The site on this antirestriction protein from Alcaligenaceae posed a mixed chemical problem: an antibody Fv had to accommodate acidic side chains, aromatic rings and a glycine-containing loop with exposed backbone, all close together. The structures and binding effects described here were predictions, presumably reasonable ones, and none was measured.

Target sequence: MLTGELAVYGWLDRLSEDYHGGYWHYYEIPGSFYMAPTGHDTLRIVWPLNWCNRTMSADAAGIVATLFALSELCQRPQGADLVDKYCALREFASVHAEASAILAAID

Starting Fv, numbered sequentially along each chain: VH: EVQLVESGGGLVQPGGSLRLSCAASEFTVSDYDMSWVRQAPGKGLEWVSVILSDGSTYYADSVKGRFTISRDSSKNTLYLQMNSLRAEDTAVYYCARDESFALMAYWGQGTLVTVSS VL: DIQMTQPPSPLFASVGDRVTITCRASQSIGRTLAWYQQKPGKAPKLLIYKASKLQSGVPSRFSGSGSETEFTLTISSLQPDDFATYYCQQSLYNTVTFGQGTKVEIK

Structure prediction before any mutation:
Amino acid sequence: MLTGELAVYGWLDRLSEDYHGGYWHYYEIPGSFYMAPTGHDTLRIVWPLNWCNRTMSADAAGIVATLFALSELCQRPQGADLVDKYCALREFASVHAEASAILAAID
Amino acid sequence: EVQLVESGGGLVQPGGSLRLSCAASEFTVSDYDMSWVRQAPGKGLEWVSVILSDGSTYYADSVKGRFTISRDSSKNTLYLQMNSLRAEDTAVYYCARDESFALMAYWGQGTLVTVSS
Amino acid sequence: DIQMTQPPSPLFASVGDRVTITCRASQSIGRTLAWYQQKPGKAPKLLIYKASKLQSGVPSRFSGSGSETEFTLTISSLQPDDFATYYCQQSLYNTVTFGQGTKVEIK
């Protein structure tokens, strides 16, 4: 298992009391990627540090979890390559149908 | 009250086939994730398979390629088709309704499958 | 695969005892852990989910704690109805695995 994938699963677990596990799909976007779970309609995302408490689709929650994971991994010595991936995914999120919820969660 | 009733267990020879049924009441099977879990005599629980509400199916490695989970909405029934049975498949088989992925809050009574010469 | 290990069975206890059952994951599973109770000849009963959340209808003497790789189910004052086998279960991603069970027997 790749360390990056494990970080994404772990972040969704931390961010959502509704997340109890699932099967995940990988999505490519221009310049980046994200992962999202299947089998959930919506997930509640709670992050006390930025006062986020939002319910969003599983697709949007996956983008949030992937952004948190990339942000964490970028800070490691081996993570400089991931800065471009983080920025591209954040840009993708800014034009997503649920952009308001996604951007609130990562602020 | 949610109820799940398994049937179709019995004695079968190695290499044989058997189809288990799980009749549901008080809810529609296609609205929930539904799982099969088995327990060999005197042993612990082993997850076998799940069919998600969207119809996607997943299997434990020990049964992949031999077992097929399915459902029939018109009969409100979950099925497990078991082919190429082996002695290690001997177990009580439970069906369960998952409240979320793998949170099996409602269980049937189980049906015994014995695979023996 | 994520393996779940419970201590050797049986665990002997008397009515009124505080009983602690442990469960260890082979890798971090965050808080995606559930506890089930099973009595002979009966189906399992869900007790705890998300490591510490009590399922509806479960007596408050049951509690769960832990995260990552180390988890505990506690029965604060053992009752006669609590002599049973207890299983932990992980569900972080993909497959589901159970511990081998810990049987609580009368001392």

At the start, light-chain R31, K50 and K53 formed salt bridges with target D13 or E17, while both chains surrounded target H20. Each mutant was built from and compared with the best design so far, called the template.

Heavy-chain L103->M with light-chain K50->Q and L92->F ranked far worse. In the template, L103 lay against target H20, L92 against target Y9, and K50 paired with target D13 while donating hydrogen bonds to the target backbone. The mutant could not be placed reliably. Losing the lysine's charge may have mattered, but the three effects were inseparable.

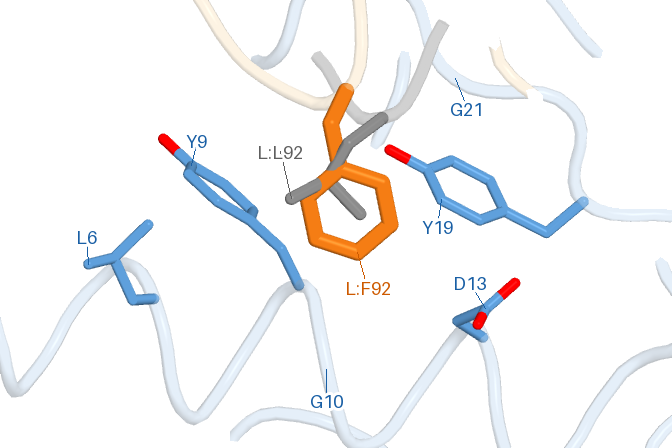
Light-chain L92->F near target L6, Y9 and Y19, with the old side chain in gray, the new one in orange and target residues in blue. Only one of the repeated predictions is pictured each time, with dashes for its possible hydrogen bonds; the text follows the consensus of the predictions, so the two can differ.

Light-chain S28->G with Y93->M gave a poorer predicted binder. S28 had made no lasting contact, whereas the Y93 ring had rested on target M1 and Y9. With no dependable structure for the mutant, neither substitution could be singled out.

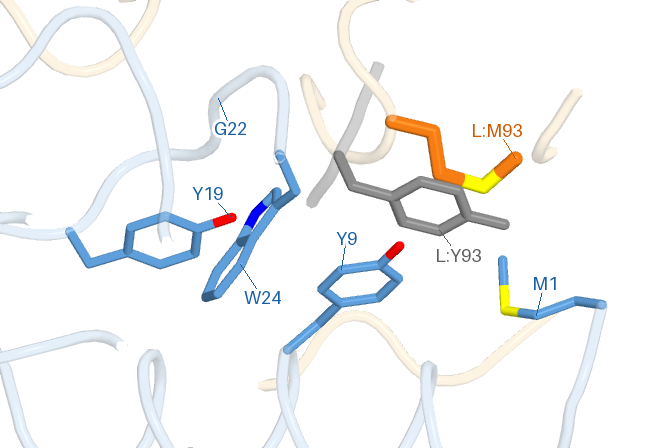
Light-chain Y93->M, overlaid on the template's pose, near target M1, Y9 and W24.

Light-chain G30->R made the modelled interaction much weaker. The glycine had only grazed target D13, and the arginine mutant had no well-defined binding mode. Although the neighbourhood was acidic, it also held target R14, so a long cationic side chain may have been hard to accommodate.

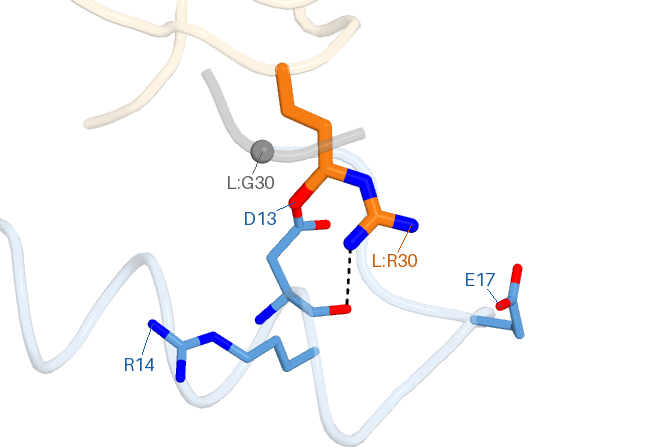
Light-chain G30->R near target D13, R14 and E17.

Light-chain L92->I came out behind in the prediction. Leucine had packed against target Y9 and hydrogen-bonded through its backbone to target Y19, but the mutant's placement was uncertain. Because the two residues are isomers, the result suggested a poor fit for branching next to the backbone.

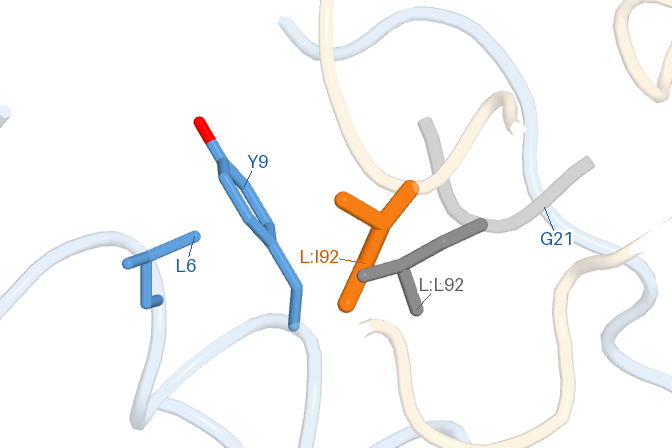
Light-chain L92->I beside target L6, Y9 and G21.

Light-chain G30->F made the modelled interaction stronger and was carried forward. Where glycine had scarcely reached target D13, phenylalanine lay across L6, Y9, G10 and D13 of the target helix. The ring probably filled the hollow left by target G10, which has no side chain. Elsewhere, heavy-chain L52 gained contact with target T38, and heavy-chain F101 with target Y19 and P37.

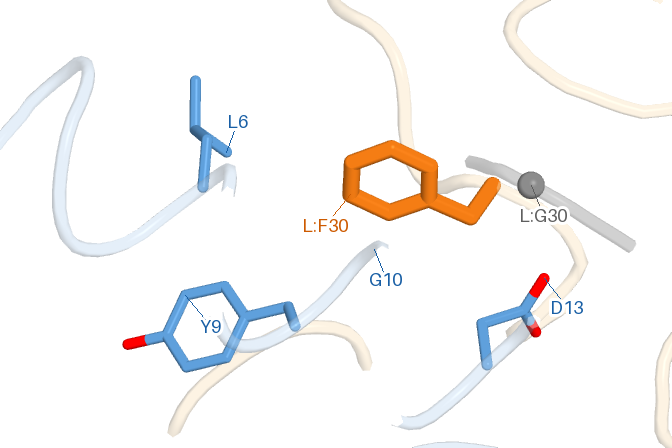
Light-chain G30->F beside target L6, Y9, G10 and D13.

Heavy-chain D31->E ranked about level with the new template. A marginal contact with target H40 became a hydrogen bond from the glutamate's backbone, while light-chain N94 lost its packing against target Y23. The longer side chain itself appeared to add little, and D31 stayed.

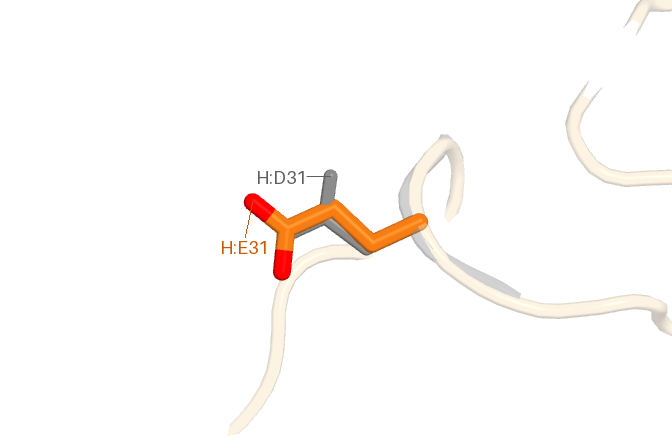
Heavy-chain D31->E, with no target residue close enough to be drawn.

Heavy-chain D98->E left the prediction essentially unchanged and was set aside. Both acids hydrogen-bonded to target Y23. Glutamate also packed against that tyrosine, but this brought no evident benefit.

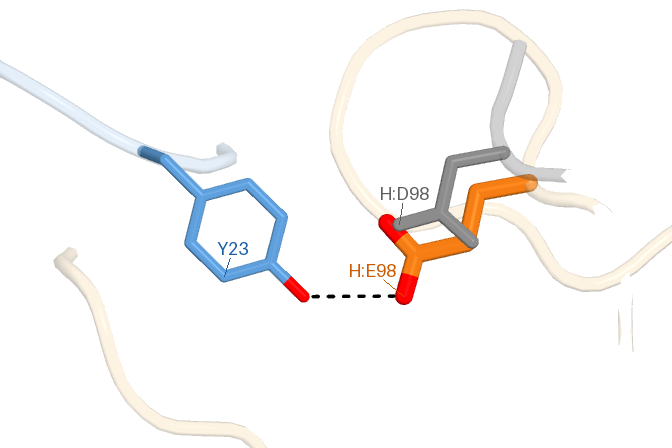
Heavy-chain D98->E beside target Y23.

Heavy-chain S30->D and D98->E with light-chain Y93->G ranked about the same as the template, which was retained. Neither residue at heavy-chain position 30 engaged the target steadily, and E98 again bonded to and packed against target Y23. G93 gave up the ring's packing on target Y9 and W24. Light-chain V96 reached target Y23, but light-chain K50 and S91 each lost a hydrogen bond to the target backbone, so gains and losses may have cancelled.

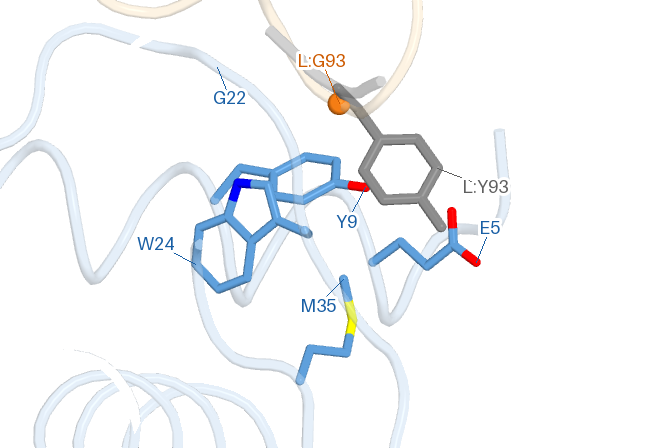
Light-chain Y93->G near target Y9, G22 and W24.

The mutant combining heavy-chain Y58->I and light-chain L92->R was a far poorer predicted binder. Y58 had packed against target Y23 and hydrogen-bonded to target H25 and the W24 backbone, while L92 had covered target Y9. No reliable complex emerged. Removing the hydroxyl or putting charge into a nonpolar contact could each have been costly.

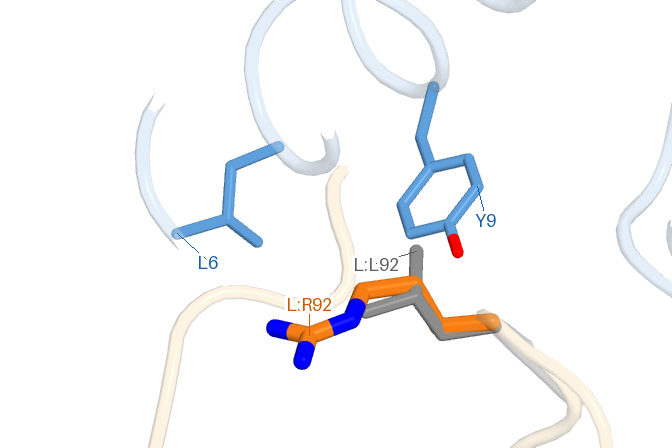
Light-chain L92->R beside target L6 and Y9.

Light-chain L92->V ranked far worse. The leucine had leaned on target Y9, and the mutant's orientation was unresolved. Valine branches like isoleucine but is shorter, so the two results suggested that both the shape and the reach of leucine mattered.

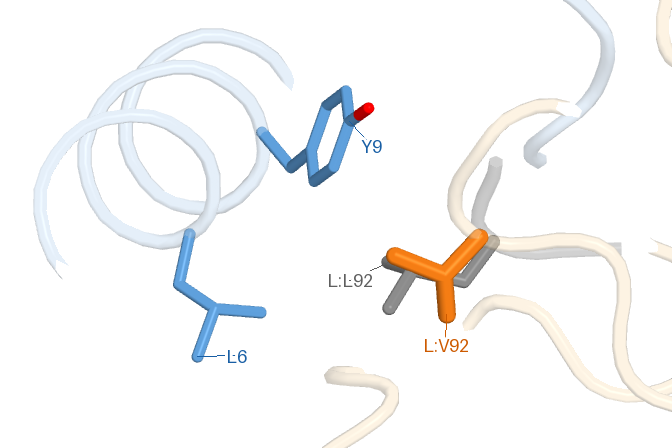
Light-chain L92->V beside target L6 and Y9.

With heavy-chain L103->V, the modelled interaction became much weaker. Leucine had pressed against target H20, and valine may have been too short to support that ring, although the mutant gave no trustworthy structure to confirm this.

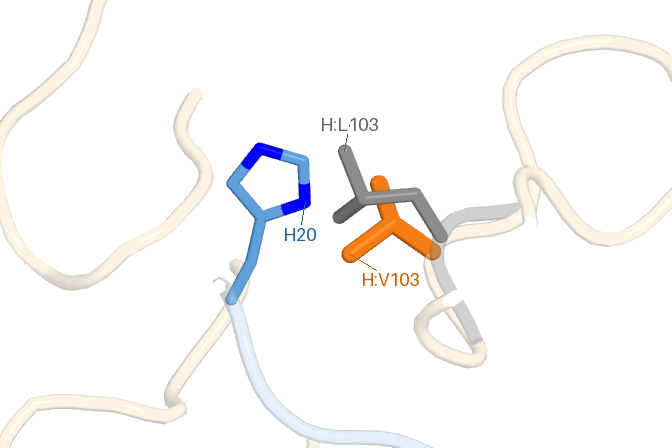
Heavy-chain L103->V beside target H20.

Heavy-chain S56->R and L103->H with light-chain K50->S came out far behind in the prediction. S56 had only brushed target H25, but L103 and K50 had both flanked target H20, and K50 had supplied a salt bridge and hydrogen bonds. The mutant could not be positioned with confidence. Disruption around H20 was a plausible cause, though no substitution was isolated.

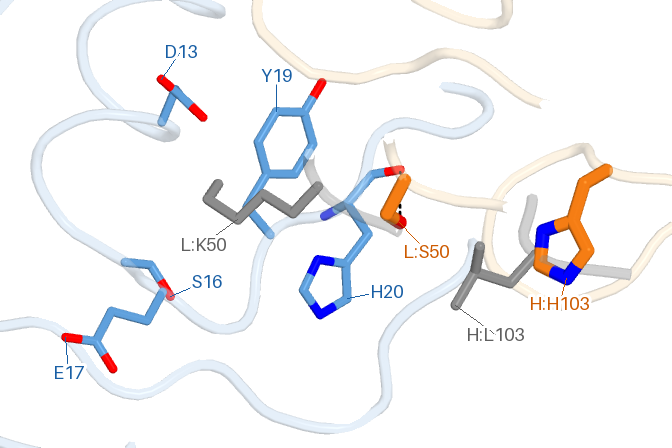
Light-chain K50->S and heavy-chain L103->H near target D13, S16, E17, Y19 and H20.

Heavy-chain S56->N with S100->N gave a better predicted binder, which became the template. N56 turned a glancing contact with target H25 into packing and a hydrogen bond. N100 exchanged serine's contacts with target D41 for packing on target G39 and H40 and hydrogen bonds to H40, which heavy-chain Y32 now also touched. Amides make suitable partners for histidines, but either substitution could have driven the gain.

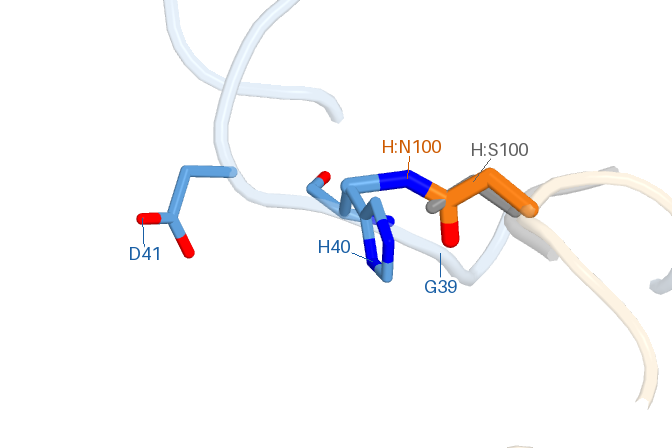
Heavy-chain S100->N near target G39, H40 and D41.

Light-chain Y93->G on its own ranked worse. Glycine made only faint contacts where tyrosine had packed against target Y9 and W24, and neighbouring light-chain N94 lost its backbone hydrogen bond to target G22. Renewed packing on target E17 and Y23 apparently did not compensate in this template.

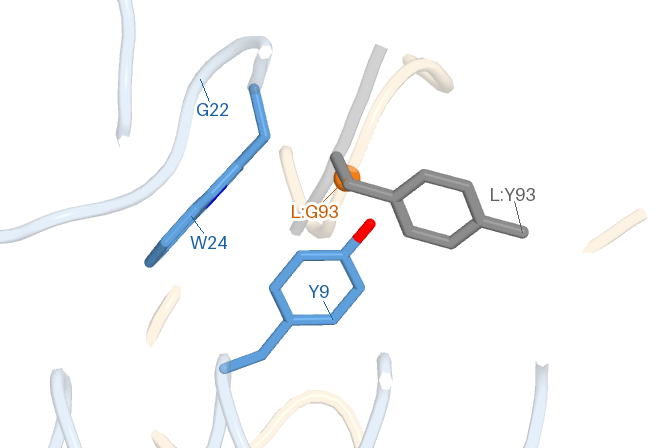
Light-chain Y93->G beside target Y9, G22 and W24.

Heavy-chain F101->G came out ahead in the prediction and was kept. Phenylalanine had contacted target Y19, H20, G21, P37 and L43, whereas glycine merely skimmed target H20 to G22. Light-chain K50 regained target E17, and heavy-chain Y32 lost target H40. These contacts did not explain the gain; relief of crowding or backbone strain was one possibility.

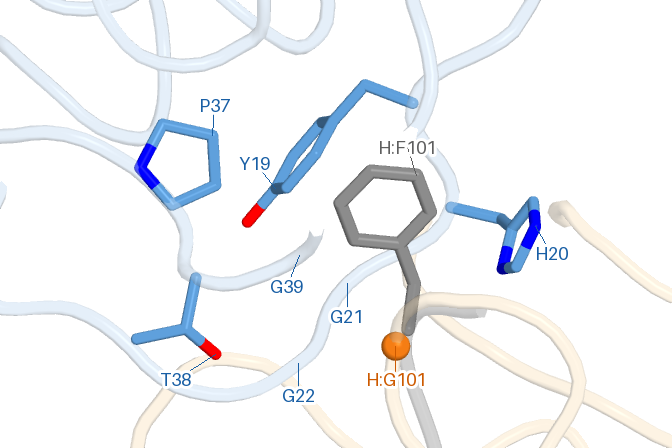
Heavy-chain F101->G near target Y19, H20, G21, G22 and P37.

Heavy-chain S53->Q with light-chain F30->K made the modelled interaction weaker. Q53 just reached target G39, where serine had made no stable contact. K30 still lay on target L6, G10 and D13 but lost Y9. The missing aromatic contact was a likely cause, although Q53 could have contributed.

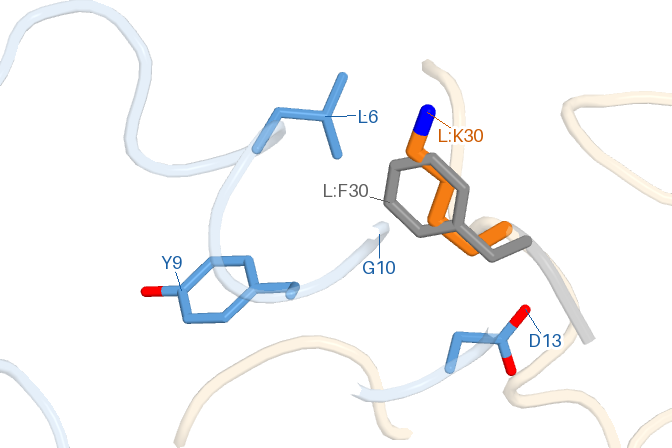
Light-chain F30->K beside target L6, Y9, G10 and D13.

Heavy-chain D98->E and N100->S with light-chain Y93->G ranked better, and all three were adopted. E98 bonded to and packed against target Y23, which D98 had hardly reached in this template. N100 had by then shifted to target D41; the restored serine instead lay on target G39 and H40, kept the backbone hydrogen bond to target H20 and added one from its side chain. G93 gave up packing on target Y9, and light-chain V96 replaced heavy-chain Y58 against target Y23. Hydrogen bonds from heavy-chain N56 to target H25 and from the light-chain R31 backbone to target D13 were lost. Since D98->E alone had been neutral and Y93->G alone unfavorable, the gain probably depended on the combination or the altered template.

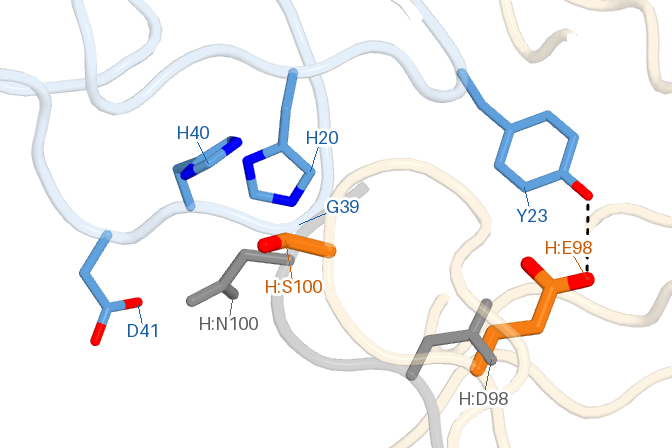
Heavy-chain N100->S and D98->E near target H20, Y23, G39, H40 and D41.

This mutant was the best design overall, a far better predicted binder than the starting Fv, with a confidently modelled interface. It carried heavy-chain S56->N, D98->E and F101->G, and light-chain G30->F and Y93->G.

Final design: VH: EVQLVESGGGLVQPGGSLRLSCAASEFTVSDYDMSWVRQAPGKGLEWVSVILSDGNTYYADSVKGRFTISRDSSKNTLYLQMNSLRAEDTAVYYCAREESGALMAYWGQGTLVTVSS VL: DIQMTQPPSPLFASVGDRVTITCRASQSIFRTLAWYQQKPGKAPKLLIYKASKLQSGVPSRFSGSGSETEFTLTISSLQPDDFATYYCQQSLGNTVTFGQGTKVEIK

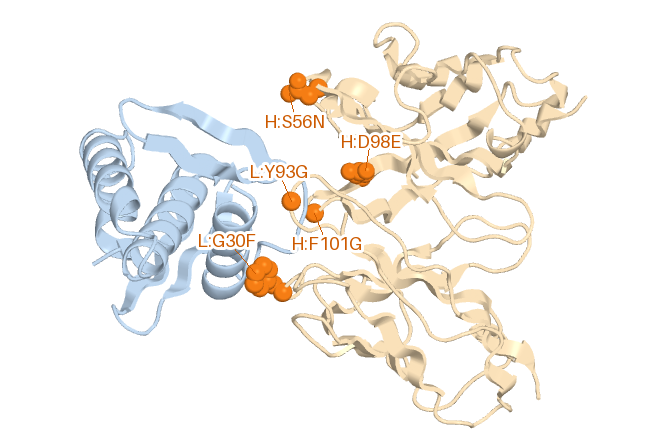
The whole final complex, with the target in pale blue, the binder in pale orange and side chains that differ from the start as orange spheres.

Taken together, the predictions favored nonpolar cover for the target helix, with phenylalanine at light-chain position 30 over target L6, Y9 and G10, and light-chain L92 against Y9. The best design kept basic light-chain R31, K50 and K53 facing target D13, E17 and the adjoining backbone. It enclosed target H20 with heavy-chain L103 and S100 and light-chain Y49, and gave target Y23 a hydrogen bond from heavy-chain E98 amid nonpolar neighbours. Glycine was preferred to phenylalanine at heavy-chain position 101, whereas glycine at light-chain position 93 was tolerated only in mutants that also carried heavy-chain E98. The predictions disfavored isoleucine or valine at light-chain position 92, valine at heavy-chain position 103 and arginine at light-chain position 30. On the less direct evidence of combined substitutions, they also disfavored replacing light-chain K50 or exchanging light-chain F30 for lysine.